A binder for ferrous iron transport protein A from Pseudomonadaceae faces a mixed chemical problem. The site sets exposed nonpolar side chains beside several arginines and aspartates, so an antibody must cover greasy surface while leaving nearby charges either paired or in water. All structures and binding changes here come from computation, and none has been checked by experiment.

Target sequence: MHDLQAQRRYRIAGYRPGIGAAFRQRLFSMGLLPGAELQVRRVAPLGDPVQVDTRQCSLVLRRRDLAFLQLTPQD

Starting antibody Fv: VH: EVQLVESGGGLVQPGRSLTLSCGASGFTFSDSDMHWVRQAPGKGLEWVSGIYAYTNKAGYADSVKGRFIISRDNAKNSLYLHMRSLTAEDTALYYCAKDEYELGQEGLTLAYWGQGTLVTVSS VL: QSVLTQPPSVSAAPGQKVAISCSGSTSNTGIMAFSWYQQFPGTAPKLLLYDNNKRPSGIPDRFSGSKSGTSATLGITGLQTGDEAVYFCSTFDFDLSTLLFGGGTKLTVL

Backbone model:
């Protein structure tokens, strides 16, 4: 999580254990599901929150939300 | 039963230092973002400082940057505000406040507040 | 530096409705959702609305909110004398990582 960098793309490899069904469904509806890409657009100066883009939309997320995502950097 | 109890306020001369404390209970303190907010007599609310649990970084309002330091002791469930170089403009009731987080929330909220501790800076 | 501007006071009769505006001075105040706080004399502020229009448990649905660009509005219907308080808007300035409060609006119910 310390490695989230502005202007970088990430693929969601999966959800981490302990994620609840309701939250998983919310992430799915936002386009944040395994196999999808997100781009970190900006990180606030103190590291939280983070502005991300998906294919469907632009979102502001907390690092706590992102911690449930297994993220793989894309190049 | 979230409880926040501030202490350490008092009358202090300009140029002096003071440390405020906030004792917390009823929640997992180490997982919570915590803030100090002040209110000068008869005035509005001014955010002073916050400390973020996930990043362990601190932010400050311009009016206090370089003079105030926020810190936390997770073992004691305590939040501190170390105030240096105090001026009359720092006279205020200082609140300890807890950030509340709901998954997918798009803003920051201060859902729980203490009753405040009064700091008076006067010659 | 971003500021949130609110009218200093508003008033209306019991049973009526009011809207309290909150205007951000820069685009930074349009990035994050707004919260609203209610403060009675001699007491700590209380969270009234979060995420622009969501009510915590115990807040009646006659309190509502909206956001348009860099501005937010608190609506109160069916005014009661117990609604007399100061109302503050708040939002996070993303680029500065600072929390902002408006100057507060004193509601008088007469």
């Amino acid at each position: 999580m310390h490695d989230l960098q502005a202007q970088r793309r990430y693929r969601i490899a999966g959800y981490r254990p302990g994620i609840g069904a309701a939250f998983r469904q919310r992430l799915f509806s936002m386009g944040l599901l395994p196999g999808a890409e997100l781009q970190v657009r900006r990180v606030a100066p103190l590291g939280d929150p983070v502005q991300v883009d998906t294919r469907q939309c632009s979102l502001v997320l907390r690092r706590r939300d992102l911690a449930f995502l297994q993220l793989t950097p894309q190049d | 039963e979230v409880q926040l109890v501030e202490s350490g306020g008092g009358l202090v001369q300009p140029g002096r230092s003071l440390t405020l404390s906030c004792g917390a209970s009823g929640f997992t303190f180490s997982d919570s973002d915590m803030h100090w907010v002040r209110q000068a007599p008869g005035k509005g609310l001014e955010w002073v400082s916050g400390i973020y649990a996930y990043t362990n970084k601190a932010g400050y309002a311009d009016s206090v940057k370089g003079r105030f330091i926020i810190s936390r002791d997770n073992a004691k469930n305590s939040l501190y505000l170390h105030m240096r170089s105090l001026t009359a403009e720092d006279t205020a009731l200082y609140y300890c406040a807890k950030d509340e987080y709901e998954l997918g929330q798009e803003g920051l909220t201060l859902a729980y507040w203490g009753q405040g501790t009064l700091v008076t800076v006067s010659s | 530096q971003s500021v949130l501007t609110q009218p200093p006071s508003v008033s209306a009769a019991p049973g009526q409705k009011v809207a309290i505006s909150c205007s951000g001075s820069t685009s930074n105040t349009g990035i994050m959702a707004f919260s609203w706080y209610q403060q009675f004399p001699g007491t700590a502020p209380k969270l009234l609305l979060y995420d622009n229009n969501k009510r915590p448990s115990g807040i009646p649905d006659r309190f509502s909110g909206s956001k348009s660009g860099t501005s937010a509005t608190l609506g109160i219907t069916g005014l009661q004398t117990g609604d007399e308080a100061v109302y503050f808007c708040s939002t996070f300035d993303f680029d500065l990582s600072t929390l902002l409060f408006g100057g507060g609006t004193k509601l008088t119910v007469l």

Numbering runs sequentially along each chain rather than following an antibody scheme. The starting design is the current lead until a variant replaces it.

## Variant 1: heavy-chain Y54F and light-chain S97R

Heavy-chain Y54 rests against target M1 and R63, while light-chain S97 touches target P45 and L46 and hydrogen-bonds to the L46 backbone. The pair is a large predicted loss. No reliable pose emerges, but a long, charged arginine plausibly fits serine's niche badly.

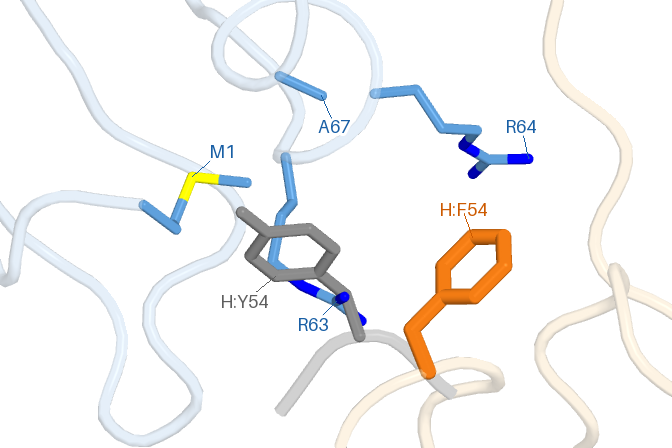
Heavy-chain Y54F near target M1, R63 and R64, with the old side chain gray, the new one orange and target residues blue. The close-ups each come from a single predicted structure, whose polar contacts are dashed; the text counts only contacts that most of the models share.

## Variant 2: heavy-chain S32Y/E106Q/L108I

Heavy-chain S32 and E106 have no lasting target contact, and L108 grazes target R62. These edits are expected to help, and the variant becomes the current lead.

Q106 lies against target V60 and hydrogen-bonds to its backbone, while Y32 and I108 only brush target R64 and R62, respectively. A neutral amide may suit this spot better than a carboxylate, though the three edits share the credit.

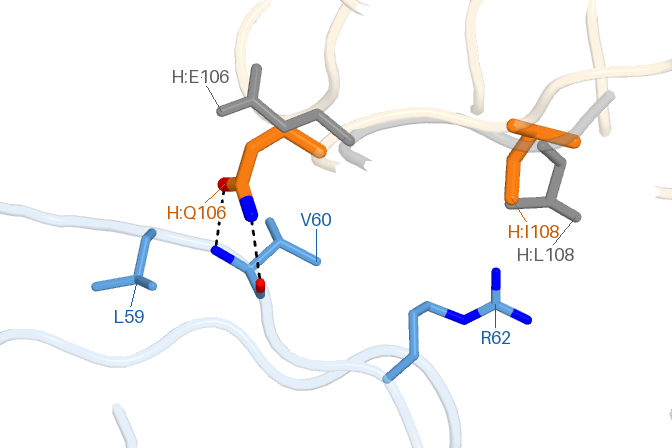
Heavy-chain E106Q/L108I beside target L59, V60 and R62.

## Variant 3: heavy-chain T55I/Q106L

In the current lead, heavy-chain T55 touches target R63, and Q106 holds target V60. Predicted binding is essentially unchanged, so neither edit is kept. I55 adds packing on target L46 and D48, whereas L106 loses the hydrogen bond. The effects may cancel.

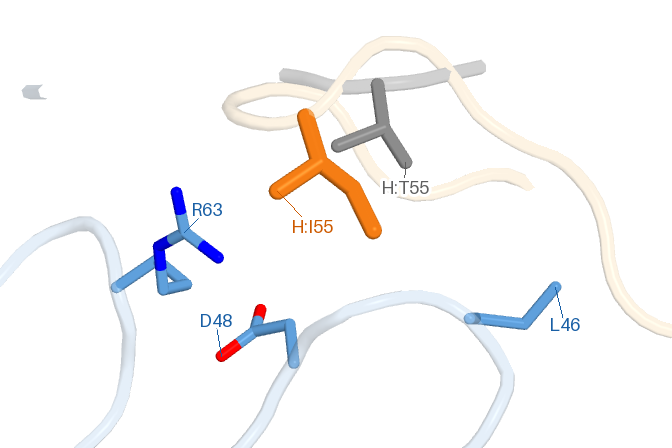
Heavy-chain T55I with target L46, D48 and R63.

## Variant 4: heavy-chain L103P and light-chain L96T

Heavy-chain L103, in CDR-H3, contacts target F23, R64 and F68, and its backbone bonds to target R26. Light-chain L96 skims target P45. The variant is a better predicted binder and takes over as the current lead.

P103 keeps the F23 and R26 contacts, T96 still skims P45, and heavy-chain Y101 gains a hydrogen bond to the target D65 backbone. Since proline touches less than leucine, any benefit from it probably comes from shaping the loop.

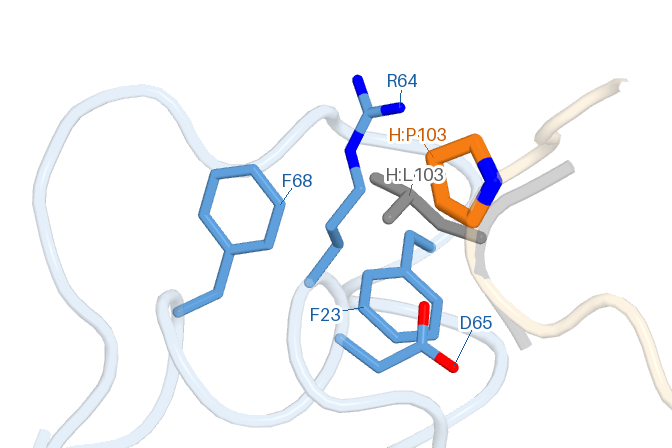
Heavy-chain L103P facing target F23, R64, D65 and F68.

## Variant 5: light-chain F92V/F94L

Both positions lie in CDR-L3. Light-chain F92 touches target P49, and F94 spreads across target R42, V43, A44, P49, V50 and Q51. The calculation strongly disfavors the change.

V92 falls out of contact, and L94 reaches only R42 and Q51. Leucine is hydrophobic too, but apparently cannot cover this patch as a flat ring does.

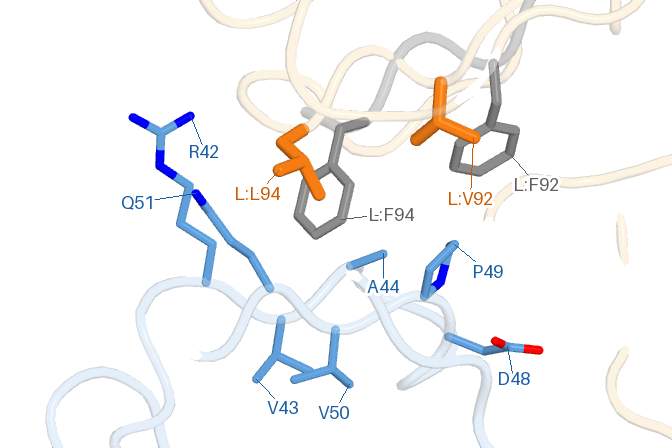
Light-chain F92V/F94L with target R42, A44, P49 and Q51.

## Variant 6: heavy-chain P103L/Q106L

Heavy-chain P103 sits on target F23, and Q106 bonds to the target V60 backbone. Replacing both is expected to hurt.

L103 regains target F68, but the Q106 bond disappears and heavy-chain Y101 loses packing and a backbone bond at target D65. Q106L was tolerated in variant 3, which casts suspicion on removing the proline.

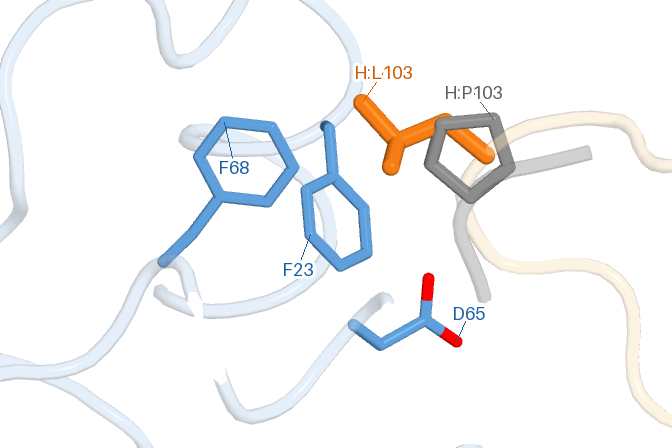
Heavy-chain P103L near target F23, D65 and F68.

## Variant 7: heavy-chain Y52E and light-chain F94Q

Heavy-chain Y52 contacts target L46 and D48 and bonds to the D48 backbone. Light-chain F94 covers the patch around target P49. Together the edits are predicted to destabilize the complex severely.

The model finds no convincing pose. Glutamate could repel D48, and glutamine offers the patch no ring, so either may be responsible.

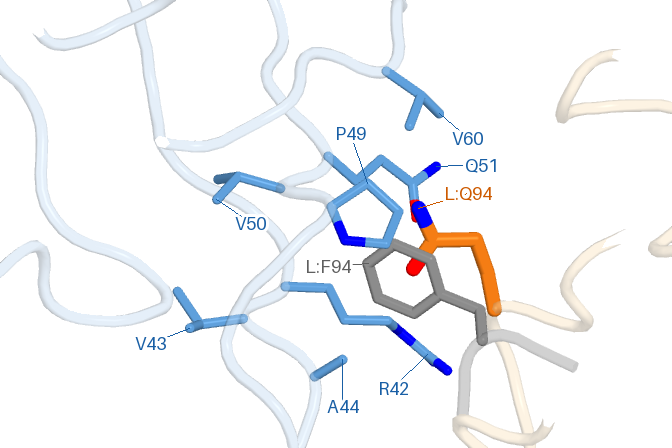
Light-chain F94Q by target R42, A44, P49 and Q51.

## Variant 8: heavy-chain P103I and light-chain S97M

Heavy-chain P103 contacts target F23 and R26, while light-chain S97 bonds to the target L46 backbone. The result is a far poorer predicted binder.

I103 touches target F23, R64 and F68, but heavy-chain Y101 again loses its bond to the target D65 backbone. M97 meets target A44 and P45 without serine's hydrogen bond, and light-chain F94 slips off target V43 and A44. The extra bulk seems to disturb neighboring contacts.

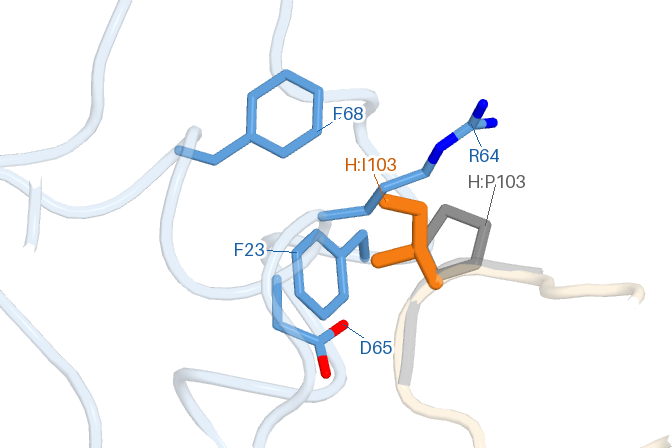
Heavy-chain P103I with target F23, R64, D65 and F68.

## Variant 9: light-chain F92I/F94S

Light-chain F92 meets target P49, at the patch that F94 covers. A large predicted loss follows. I92 makes no steady contact, and S94 offers only a backbone hydrogen bond to target R42, probably a poor exchange for broad aromatic packing.

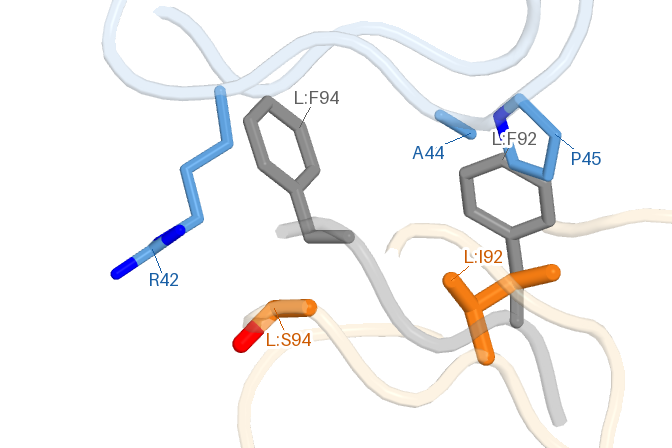
Light-chain F92I/F94S near target R42, A44 and P45, with the old binder laid onto the new pose.

## Variant 10: heavy-chain Y54F/K57R

Heavy-chain Y54 has no steady contact in the current lead, and K57 leans on target L46. The calculation has no clear preference, and the current lead stays.

F54 remains unengaged, and R57 adds a bond to the L46 backbone without evident benefit. Tolerance of Y54F here points toward light-chain S97R as the problem in variant 1, although the background differs.

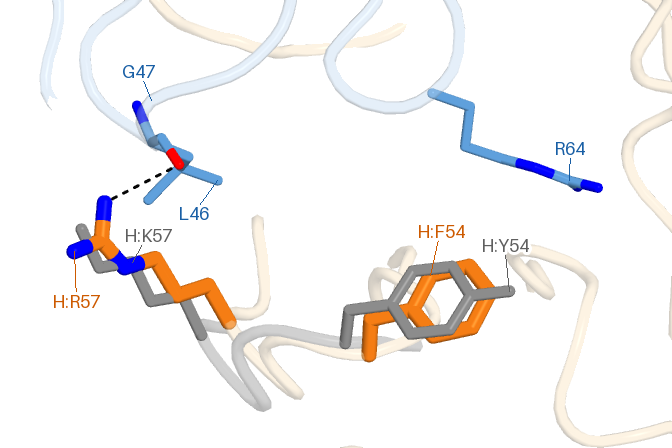
Heavy-chain Y54F/K57R with target L46, G47 and R64.

## Variant 11: heavy-chain Y54D/E100L/A111D

None of the three original heavy-chain residues touches the target consistently. Predicted binding stays level, and the edits are dropped.

D54 forms a salt bridge with target R63, L100 grazes target R62, and D111 makes no contact. An exposed ion pair may barely repay the water it displaces.

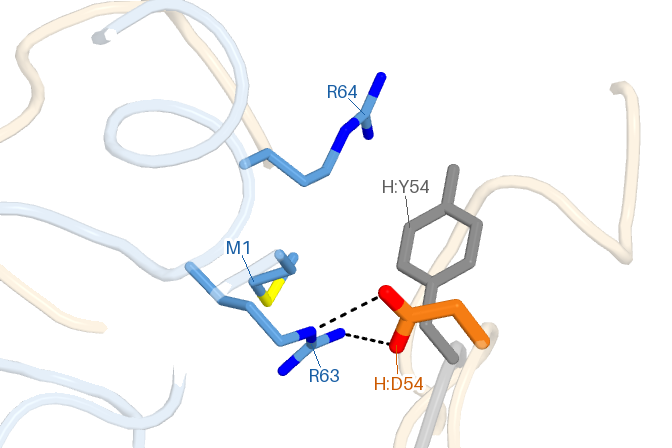
Heavy-chain Y54D near target M1, R63 and R64.

## Variant 12: heavy-chain E102V and light-chain F94K

Heavy-chain E102 just reaches target D65, while light-chain F94 spans target R42 to A44 and P49 to Q51. These edits are expected to hurt badly.

No trustworthy pose remains. Lysine would remove the ring and bring positive charge near R42, making it the likelier cause.

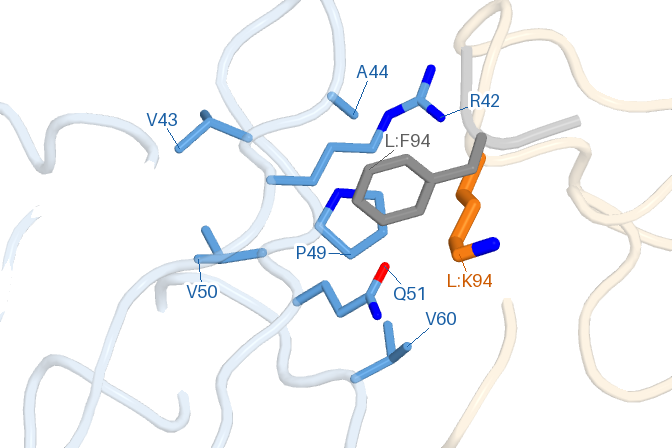
Light-chain F94K with target R42, A44, P49 and Q51.

## Variant 13: heavy-chain Y32W and light-chain N28Y

Heavy-chain Y32 brushes target R64, and light-chain N28 brushes target R42. There is no appreciable predicted gain or loss, so the current lead stands. W32 settles against R64, while Y28 makes no steady contact. Larger rings at these margins appear to add little.

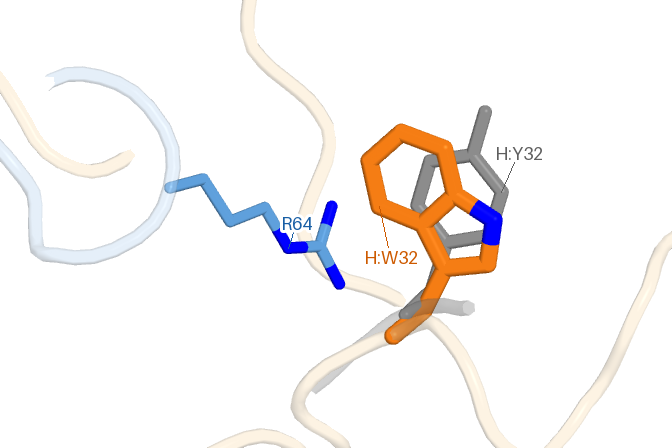
Heavy-chain Y32W beside target R64.

## Variant 14: heavy-chain Y52R and light-chain F92S

Heavy-chain Y52 lies against target L46 and D48, and light-chain F92 against target P49. The pair is predicted to stabilize the complex and becomes the current lead.

R52 keeps the L46 packing and the D48 backbone bond, and adds a salt bridge to D48. Arginine's hydrocarbon stem and charged tip plausibly suit this leucine and aspartate. S92 loses contact, so the ring there seems dispensable, which implicates the loss of light-chain F94 in variants 5 and 9.

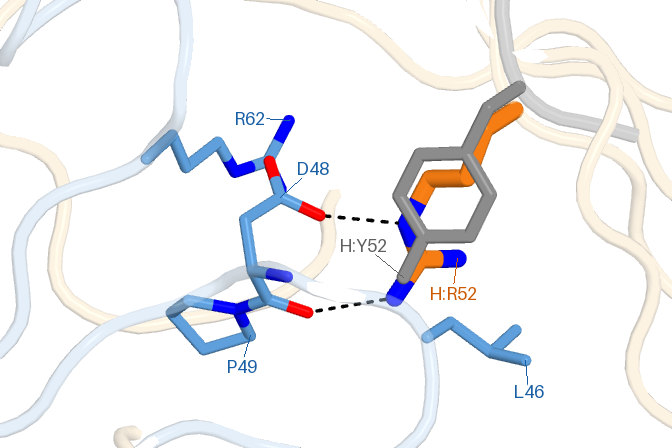
Heavy-chain Y52R with target L46, D48, P49 and R62.

## Variant 15: heavy-chain R52Y/A53V/Y54D

Heavy-chain R52 pairs with target D48, A53 has no steady contact, and Y54 grazes target R64. This combination is disfavored by the calculation.

Y52 retains only target L46, and V53 adds no contact. D54 bridges to target R62 and R64 but sits near the like charge of D48, while heavy-chain Y101 loses contacts with target R62 and D65. The new ion pairs apparently cannot cover these costs.

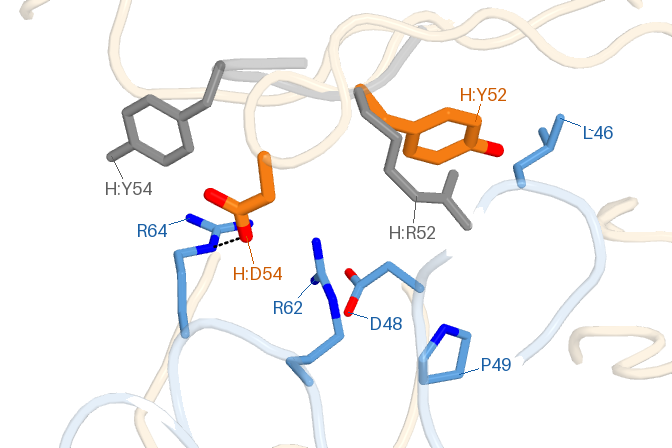
Heavy-chain R52Y/Y54D among target L46, D48, R62 and R64.

## Variant 16: heavy-chain R52Y and light-chain I31L

Heavy-chain R52 engages target L46 and D48, and light-chain I31 rests on target S58 and V60. The variant is a poorer predicted binder.

Y52 again loses both bonds to D48, and L31 only skims target R42, Q51 and V60. Both reversions to tyrosine support a role for the salt bridge, though neither tests it alone.

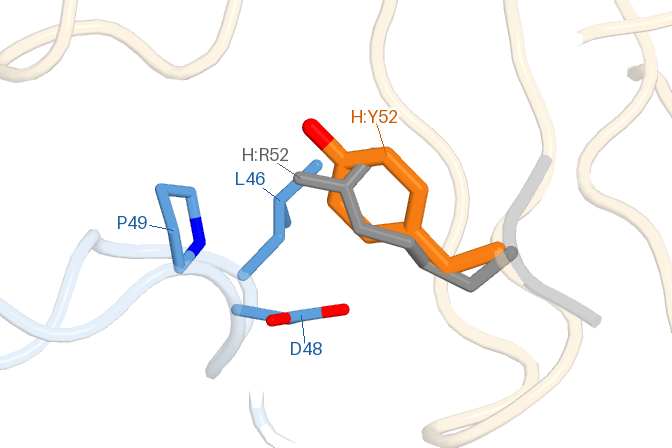
Heavy-chain R52Y next to target L46, D48 and P49.

## Variant 17: heavy-chain P103E/G107K

Heavy-chain P103 touches target F23, and the G107 backbone bonds to target R62. The predicted loss is large.

E103 reaches target F23, F68 and the G20 backbone, but K107 has no steady contact. Heavy-chain R52 loses its salt bridge, and Y101 and Q106 each lose a hydrogen bond. Replacing proline and glycine together probably reshapes CDR-H3.

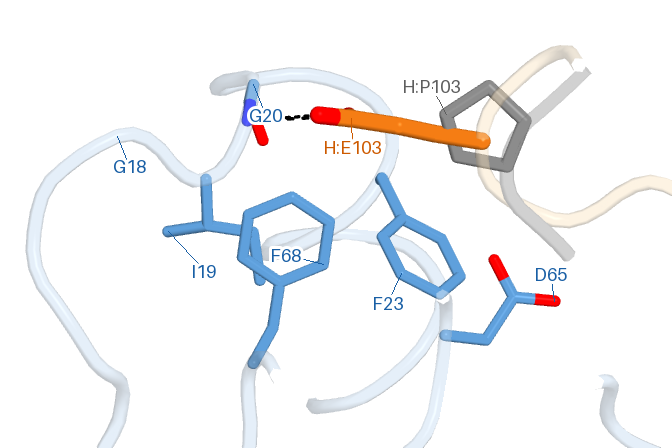
Heavy-chain P103E near target G20, F23, D65 and F68.

## The resulting design

The best design is variant 14, carrying heavy-chain S32Y/Y52R/L103P/E106Q/L108I and light-chain F92S/L96T. It is a far better predicted binder than the start, with moderate confidence in the modelled interface.

Final sequence: VH: EVQLVESGGGLVQPGRSLTLSCGASGFTFSDYDMHWVRQAPGKGLEWVSGIRAYTNKAGYADSVKGRFIISRDNAKNSLYLHMRSLTAEDTALYYCAKDEYEPGQQGITLAYWGQGTLVTVSS VL: QSVLTQPPSVSAAPGQKVAISCSGSTSNTGIMAFSWYQQFPGTAPKLLLYDNNKRPSGIPDRFSGSKSGTSATLGITGLQTGDEAVYFCSTSDFDTSTLLFGGGTKLTVL

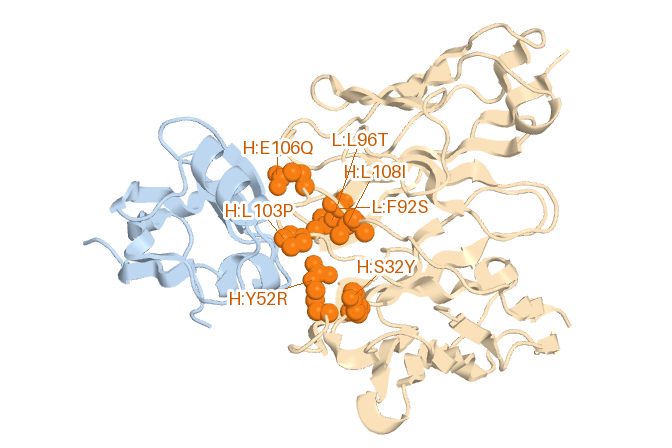
The whole final complex, with the target pale blue, the binder pale orange and side chains that differ from the start as orange spheres.

## What this target asks of a binder

Because edits came in groups, each preference is an inference. On the light chain, the predictions favor phenylalanine at 94 over the target P49 patch and a small hydrogen-bonding serine at 97 against the target L46 backbone. Light-chain D95 pairs with target R42 from start to finish, although it is never varied.

On the heavy chain, they favor arginine at 52 for target L46 and D48, and a CDR-H3 with proline at 103 beside target F23 and glycine at 107 beside target R62. In that loop, Y101 holds target D65 and Q106 bonds to target V60, though position 106 can tolerate leucine.

The calculations argue against removing the light-chain F94 ring, enlarging light-chain S97, placing an acid near target D48 or replacing that proline and glycine. Added contacts at heavy-chain 54, 55 and 57, or a larger ring at heavy-chain 32, bring no clear predicted gain.